# Fitting an antibody Fv to a putative Klebsiella dehydrogenase

How do you hold a surface that mixes greasy side chains with exposed backbone and charged loops? Nonpolar groups need close packing, while polar groups need partners to replace the water they lose. That was the problem posed by this putative dehydrogenase from Klebsiella, whose sequence here may be just one domain.

Target: MTIAFIGFGEAGGILAADLAREHAVTMWDCKLNGPAREAMGKKARDSRVQVGNSLAQALEGATLVFSTVTAVRR

Starting Fv: VH: EVQLLESGPGLVKPSQTLSLTCTVSGGSVSRSIFYWSWIRQHPGKGLEWIGYIDYDGSTNYNPSLKSRVAMSVDTSKNQFSLTLSSVTAADTAVYYCARLLKELPLFEIWGQGTLVTVSS VL: DIQMTQSPSSLSASVGDRVTIACRASQSIGGDLNWYQQKPGKAPKLLIYAYNNLMSGVPSRFSGSGSGTDFTLTISSVRPEDFATYFCQQGYSSPYTFGQGTKVDIK

The two are predicted to dock like this:
Amino acid sequence: MTIAFIGFGEAGGILAADLAREHAVTMWDCKLNGPAREAMGKKARDSRVQVGNSLAQALEGATLVFSTVTAVRR
Amino acid sequence: EVQLLESGPGLVKPSQTLSLTCTVSGGSVSRSIFYWSWIRQHPGKGLEWIGYIDYDGSTNYNPSLKSRVAMSVDTSKNQFSLTLSSVTAADTAVYYCARLLKELPLFEIWGQGTLVTVSS
Amino acid sequence: DIQMTQSPSSLSASVGDRVTIACRASQSIGGDLNWYQQKPGKAPKLLIYAYNNLMSGVPSRFSGSGSGTDFTLTISSVRPEDFATYFCQQGYSSPYTFGQGTKVDIK
Repeated sequence: MTIAFIGFGEAGGILAADLAREHAVTMWDCKLNGPAREAMGKKARDSRVQVGNSLAQALEGATLVFSTVTAVRR
Repeated sequence: EVQLLESGPGLVKPSQTLSLTCTVSGGSVSRSIFYWSWIRQHPGKGLEWIGYIDYDGSTNYNPSLKSRVAMSVDTSKNQFSLTLSSVTAADTAVYYCARLLKELPLFEIWGQGTLVTVSS
Repeated sequence: DIQMTQSPSSLSASVGDRVTIACRASQSIGGDLNWYQQKPGKAPKLLIYAYNNLMSGVPSRFSGSGSGTDFTLTISSVRPEDFATYFCQQGYSSPYTFGQGTKVDIK
């Protein structure tokens, strides 16, 4: 299965890395548009998580989406 | 590149049924992560969410319109459709179809919009 | 239903001004607030999702802040191409609802 992960902070990174052991995982985080791009990309590559080029691109092949970008979810 | 395009009559008489179709190109309506939605914009006013349909045919309608709204999806044509019955002048609006991401609910991709005027 | 109220309804700004648009939800929506930009004759375009996440290609002069019930869109130094109407939208629960819009005129 192909998974998109929206929000690649500390919690999102750990979850995405665990899933990437058995699934194709692509992440997107809006911080990739700024100075954190290189560090965040390295963290993703070290965990076998693909780095998205945009939200739309990260969603293209996904059959499941997780998000960690909101402070509180129901 | 995914694109959405609304089609249907631009003029509808009062008490009749407004009928619109959204054609999806560059992607499939059969995607589990998306709902397919209709939104309308009244002249000089804000946006009103009408409802959505999943590709399996399940729907969720705005309670304000639920008694008059029906949606359908045709996966073989890569289309989804809206009907709104018993229209009045208050239903005059620009109608948009949009791709709704389930996870973050947001309207990611919009059609260009089509004006539907309800007039005698 | 969750009502979304924007203020102001319209404003005029000179190029270079800081523009602030407020959006208030009638009940807490956490961070499930999206912002759209609409230019005349065009469909709305998603600008910011989950209150503070910029879409790719959106200039860094745009930012979002807030949580719970009170949210703000800020343009730090407005440019001529920012002339548009801006809408907030809650993604917390159906029926999904939009603010009334804020028209930004630039002179």

All structures and binding effects below were computed, and none was measured. Numbering runs sequentially along each chain. Antibody residues are marked heavy or light, and unmarked residues belong to the target. Each mutant was built on the running best.

## CDR-H1 and CDR-L1

Heavy Ser32Glu + light Asp32Glu replaced a serine hydrogen-bonded to the Thr63 backbone and an aspartate salt-bridged to Arg73. This mutant's predicted binding was stronger than the starting design's, and it became the running best. Heavy Glu32 lay against Thr63, light Glu32 had no persistent partner, and heavy Leu104 lost touch with Ser67. With both polar links gone, the contacts do not explain the gain.

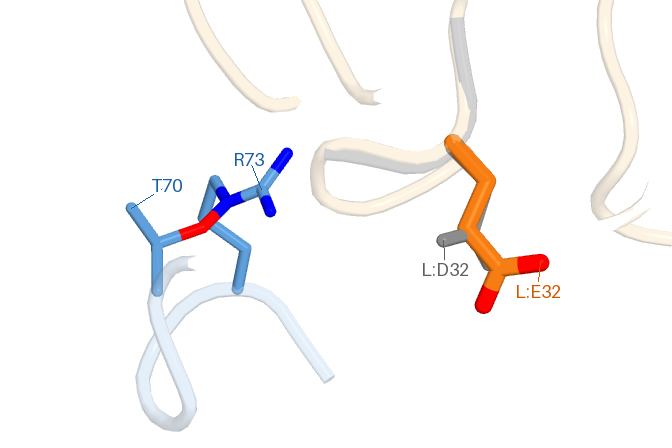
Light Asp32Glu near Thr70 and Arg73, with the old side chain gray, the new one orange and target residues blue. In every panel, a dashed line is a polar contact in that particular model; the description keeps to bonds found in a majority of the models.

Heavy Arg31Lys + light Gly30Ser changed an arginine that hydrogen-bonded to the Leu59 and Ala62 backbone, and a glycine that grazed Arg73. With these swaps, the modelled complex was far weaker and had no reliable geometry. Lysine keeps the charge, but may not bridge backbone carbonyls as arginine's broad guanidinium can.

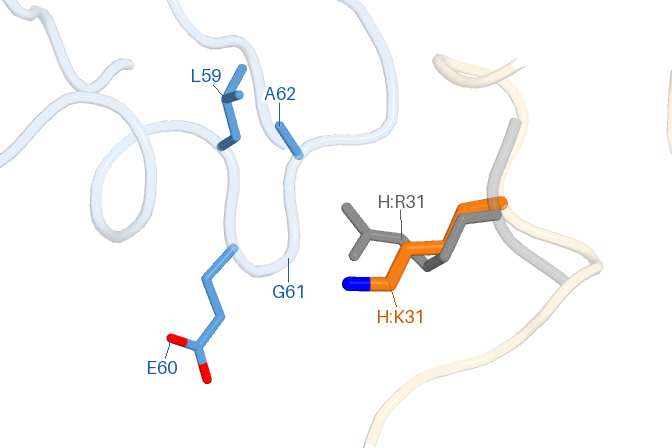
Heavy Arg31Lys beside Leu59, Glu60, Gly61 and Ala62.

## Backbone contacts and the CDR-L2 flank

Heavy Arg31Asn + heavy Glu103Gly altered the same arginine and a CDR-H3 glutamate that lay along strand residues Val65, Phe66 and Ser67, hydrogen-bonding to the Ser67 backbone. There was reason to expect much weaker binding. No convincing placement emerged, perhaps because asparagine lacks the reach and glycine offers no side chain to pack.

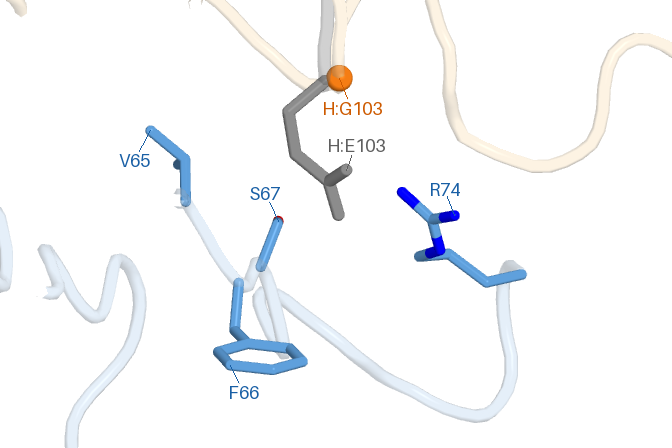
Heavy Glu103Gly, overlaid on the earlier design's pose, with Val65, Phe66, Ser67 and Arg74.

Heavy Glu32Ser + light Met55Leu restored the serine next to Thr63 and replaced a CDR-L2 methionine resting on the target's Leu55. Binding was computed to be far weaker than for the running best. The serine regained its backbone bond, light Tyr49 reached Ile6, and light Ser56 bonded to Asn33, but the new leucine only brushed Asn33 and Leu55. Methionine's longer, flexible chain may fit better, though the reversion could also be responsible.

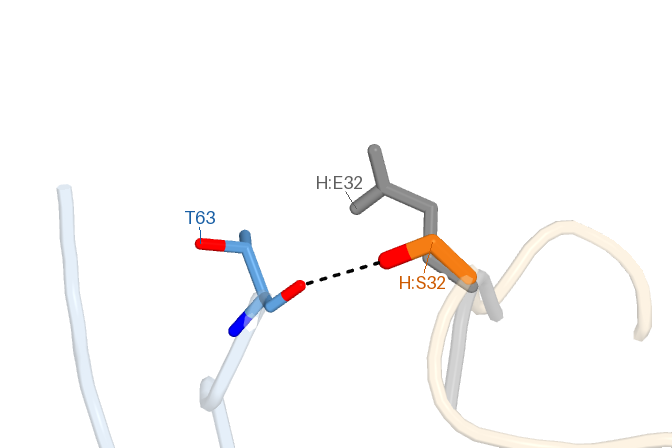
Heavy Glu32Ser beside Thr63.

Heavy Glu103Gln + light Gly31Asn changed the glutamate on the strand and a CDR-L1 glycine with no lasting contact. Once they were introduced, the predicted complex was much weaker, and its arrangement uncertain. Glutamine preserves size, so the charge may matter near Arg73 and Arg74, or the light loop may need its glycine.

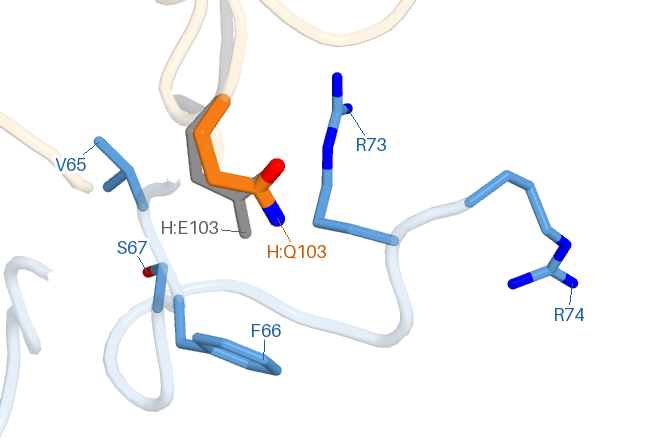
Heavy Glu103Gln with Val65, Phe66, Ser67, Arg73 and Arg74.

Light Gly31Thr + light Asn53Tyr replaced that glycine again, along with a CDR-L2 asparagine touching Cys30. The calculations suggested a large loss of binding and gave no dependable pose. A ring might crowd Cys30, or branched threonine might strain the loop.

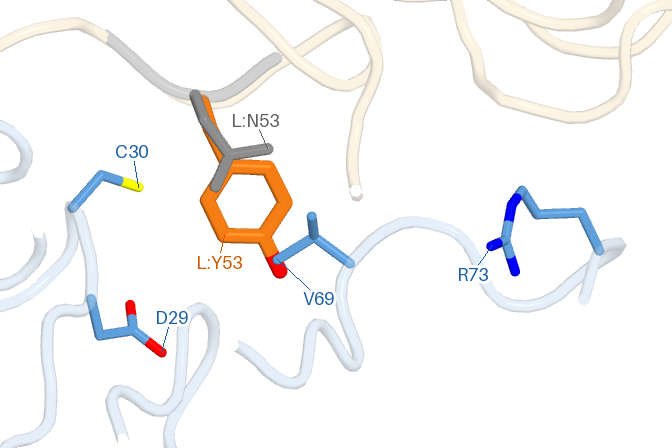
Light Asn53Tyr with Asp29, Cys30, Val69 and Arg73.

## Around the Leu59 helix

Heavy Glu108Leu + light Tyr51Phe changed a CDR-H3 glutamate that skimmed Ala56 and Leu59, and a CDR-L2 tyrosine without a regular partner. This mutant was predicted to bind more strongly than the running best, and both swaps were carried forward. Heavy Leu108 settled against Ala56, while light Phe51 still had no steady contact. Light Ser56 gained a hydrogen bond to Asn33, and heavy Glu103 lost its bond to Ser67. Leucine plausibly suits this nonpolar helix face better than a carboxylate, although neither swap was tested alone.

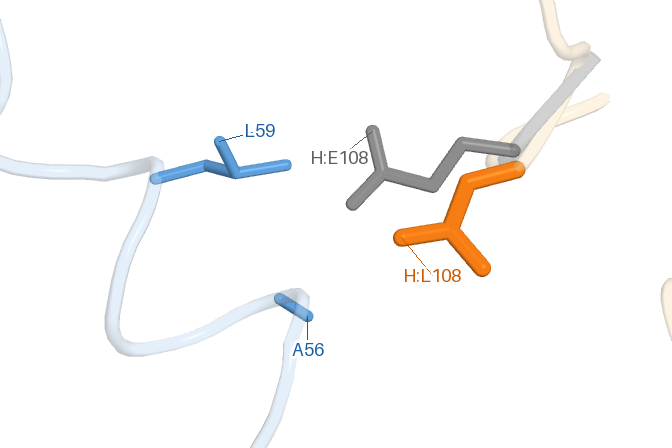
Heavy Glu108Leu beside Ala56 and Leu59.

Heavy Glu32Trp + heavy Arg99Lys replaced the glutamate against Thr63 and a CDR-H3 arginine salt-bridged to Glu60. With both in place, the computed complex was far weaker and could not be placed reliably. The indole may have been too bulky, or the shorter lysine a poorer partner for Glu60.

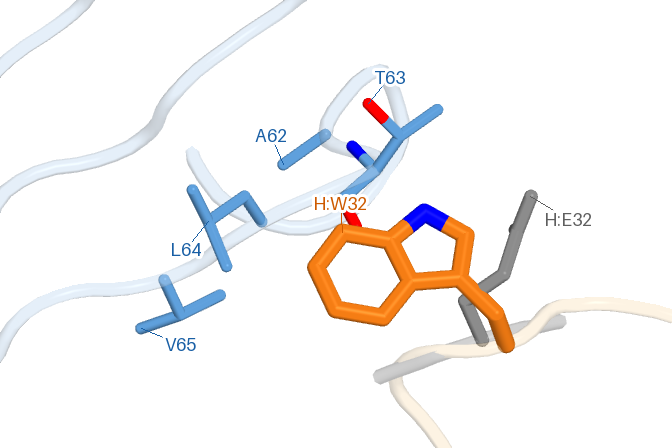
Heavy Glu32Trp, superimposed on the earlier design's pose, with Ala62, Thr63, Leu64 and Val65.

Heavy Arg31Ser + heavy Ile33Phe changed the backbone-binding arginine, by then also paired with Glu60, and an isoleucine nestled among Leu59, Ala62, Thr63, Leu64 and Val65. Binding was expected to fall sharply. No clear binding mode appeared. Serine probably could not span the arginine's contacts, and phenylalanine may have overfilled the isoleucine's niche.

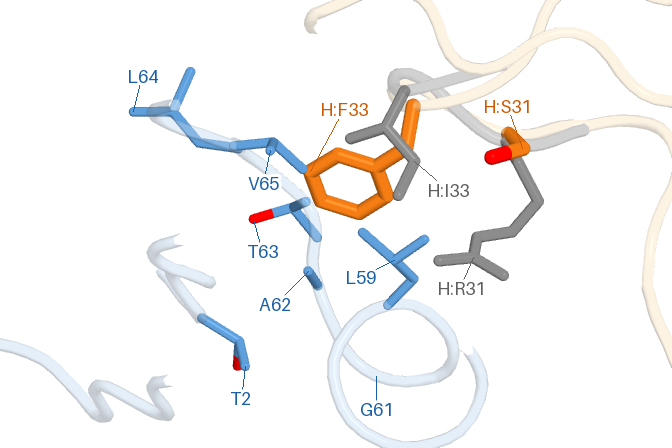
Heavy Arg31Ser + heavy Ile33Phe, overlaid on the earlier design's pose, with Thr2, Leu59 and Gly61 through Val65.

Heavy Ile33Tyr changed that nestled isoleucine alone. Predicted binding was far weaker than that of the running best, again without a trustworthy pose. An aromatic swap here was therefore enough to do the damage, suggesting that the niche suits a compact aliphatic group.

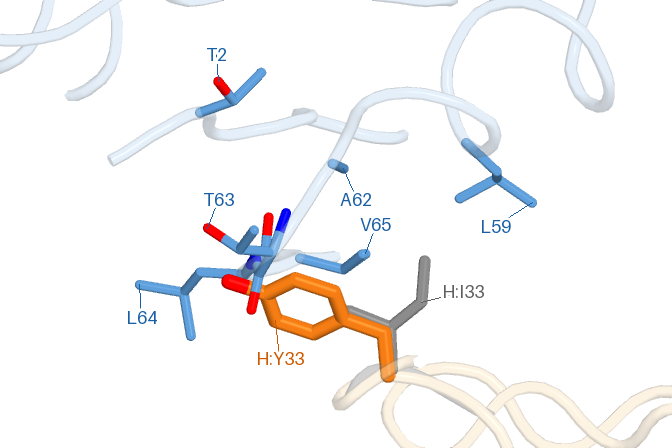
Heavy Ile33Tyr, laid over the earlier design's pose, with Thr2, Leu59 and Ala62 through Val65.

Heavy Phe34Gly + light Phe51Arg removed a CDR-H1 ring leaning on Leu59 and put a charge at a position without steady contact. When these were introduced, the modelled complex was much weaker and its orientation unresolved. Uncovering Leu59 is a likely cause, though the arginine may have contributed.

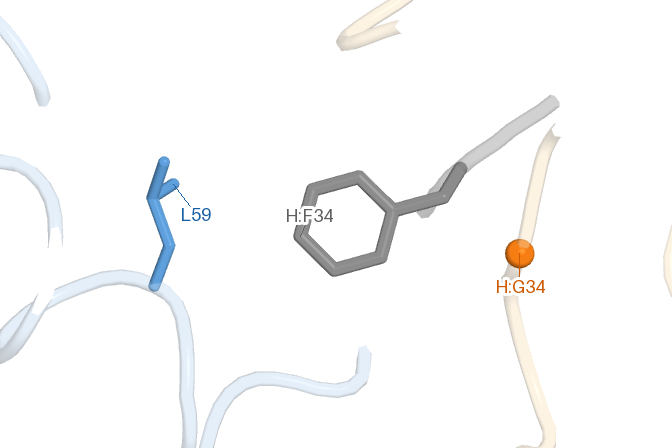
Heavy Phe34Gly, superimposed on the earlier design's pose, beside Leu59.

## The Ile6 and Trp28 patch

Heavy Leu104Ile changed a CDR-H3 leucine touching Ile6 and Val69. There was reason to expect stronger binding, and this mutant became the running best. Isoleucine kept both contacts and added Ser67, while heavy Glu103 slipped off Phe66. The two side chains are isomers, so branching nearer the backbone probably improved the fit.

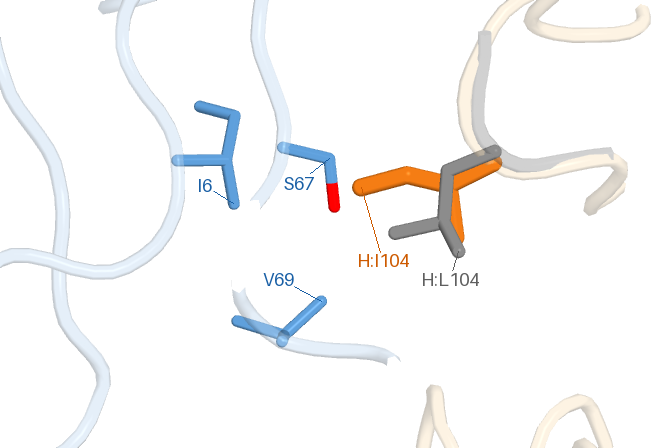
Heavy Leu104Ile with Ile6, Ser67 and Val69.

Heavy Glu32Asp + light Tyr49Glu shortened the residue against Thr63 and replaced a framework tyrosine that hydrogen-bonded to Trp28 and covered the target's Leu55. This mutant's computed binding was far below that of the running best, with no settled pose. A carboxylate seems a poor substitute for a ring on such a greasy patch, although the aspartate could share the blame.

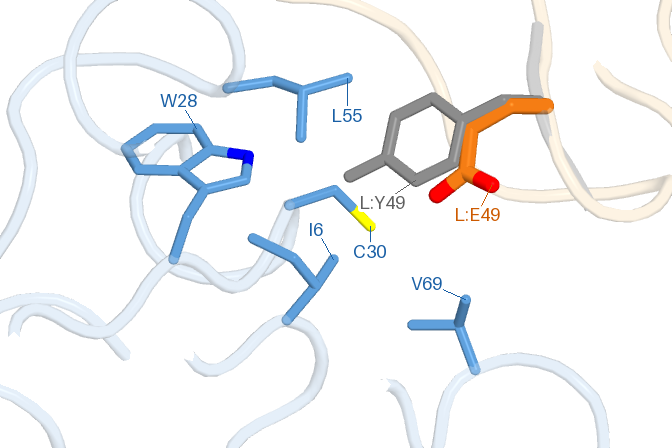
Light Tyr49Glu, overlaid on the earlier design's pose, with Ile6, Trp28, Cys30, Leu55 and Val69.

## The heavy-chain residues over Leu59

Heavy Arg31Lys + heavy Phe34Val changed the arginine bonded to the Leu59 and Ala62 backbone and the ring on Leu59. With these swaps, the predicted complex was much weaker. Lysine bonded to the Leu59 and Glu60 backbone and lay against Glu60, but lost Ala62, and valine made no lasting contact. Both the missing Ala62 bond and the reduced cover of Leu59 may have mattered.

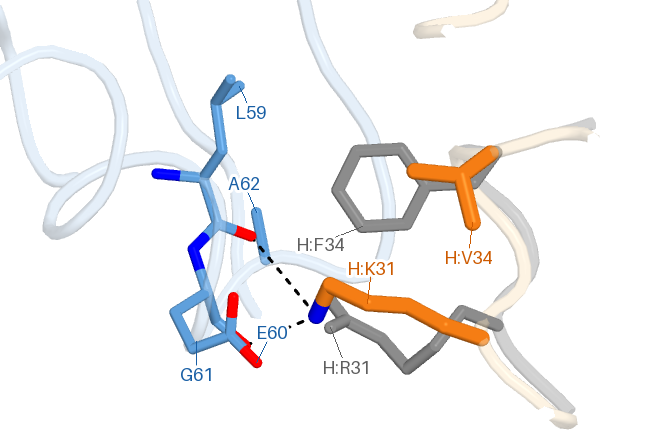
Heavy Arg31Lys + heavy Phe34Val with Leu59, Glu60, Gly61 and Ala62.

Heavy Glu32Ser + heavy Leu101Phe reverted the Thr63 contact and enlarged a CDR-H3 leucine resting on Leu59. The modelling pointed to far weaker binding and left the pose in doubt. The ring may have crowded Leu59, but both mutants that restored this serine fared badly, so the reversion was also suspect.

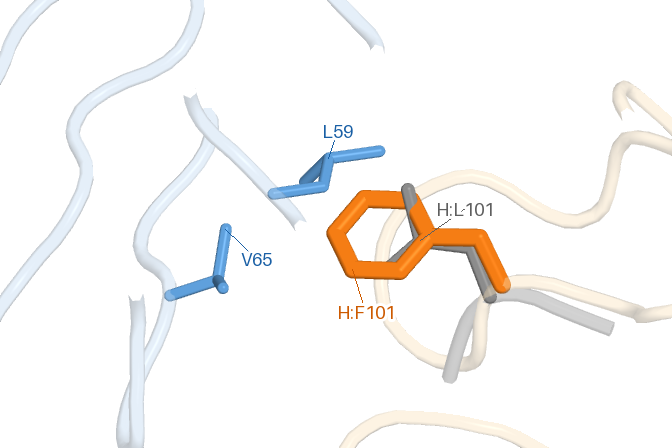
Heavy Leu101Phe beside Leu59 and Val65.

## The framework beside CDR-L2 and the light-chain rim

Light Tyr49Asn changed only the tyrosine contacting Trp28 and Leu55. Binding was predicted to be far weaker than for the running best, and no credible placement was found. Asparagine can hydrogen-bond, but, like glutamate, presumably could not match the ring's reach and packing surface.

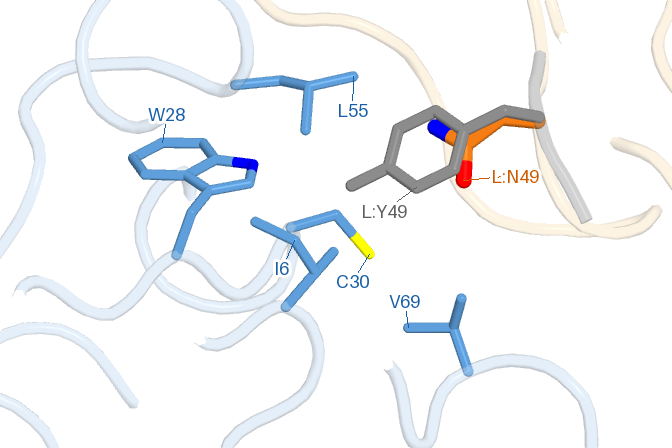
Light Tyr49Asn, laid over the earlier design's pose, with Ile6, Trp28, Cys30, Leu55 and Val69.

Light Ser56Ile + light Ser93Arg replaced the serine bonded to Asn33 and a CDR-L3 serine with no consistent contact. When they were introduced, the computed complex was weaker. Isoleucine rested against Ser54, and arginine found no stable partner. Trading a hydrogen bond for grease at a polar rim may explain the loss.

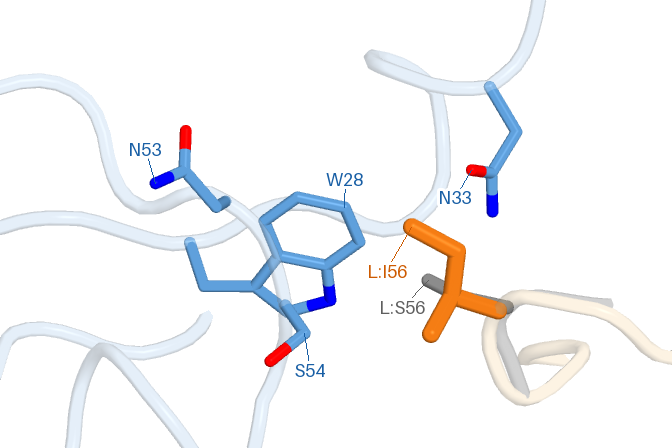
Light Ser56Ile with Trp28, Asn33, Asn53 and Ser54.

## What this target wants

The best design carried heavy Ser32Glu + Leu104Ile + Glu108Leu and light Asp32Glu + Tyr51Phe. It was predicted to bind far more strongly than the starting Fv, with moderate confidence in the interface. In this model, light Glu32 touched Thr70 and salt-bridged to Arg74, which light Tyr92 also contacted.

Final Fv: VH: EVQLLESGPGLVKPSQTLSLTCTVSGGSVSREIFYWSWIRQHPGKGLEWIGYIDYDGSTNYNPSLKSRVAMSVDTSKNQFSLTLSSVTAADTAVYYCARLLKEIPLFLIWGQGTLVTVSS VL: DIQMTQSPSSLSASVGDRVTIACRASQSIGGELNWYQQKPGKAPKLLIYAFNNLMSGVPSRFSGSGSGTDFTLTISSVRPEDFATYFCQQGYSSPYTFGQGTKVDIK

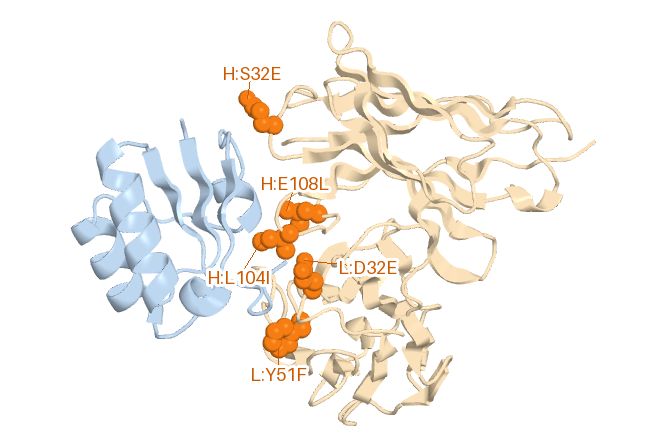
The final complex, with the target pale blue, the Fv pale orange and side chains that differ from the start as orange spheres.

The predictions favor closely fitted nonpolar side chains: heavy Ile33 in the niche between Leu59 and Val65, heavy Ile104 against Ile6, Ser67 and Val69, and light Tyr49 against Leu55, with its hydrogen bond to Trp28. These preferences have the clearest support, because each position was changed alone.

Paired swaps suggest, less firmly, covering the helices with heavy Phe34, Leu101 and Leu108 and light Met55. They also favor arginine at heavy 31 for the Leu59 and Ala62 backbone, glutamate at heavy 32 and 103, and a small polar residue at light 56 facing Asn33.

The models argue against aromatics at heavy 33, smaller polar residues at light 49, and stripping cover from Leu59. Even lysine for arginine deserves caution, since every mutant containing that swap was predicted to bind far more weakly.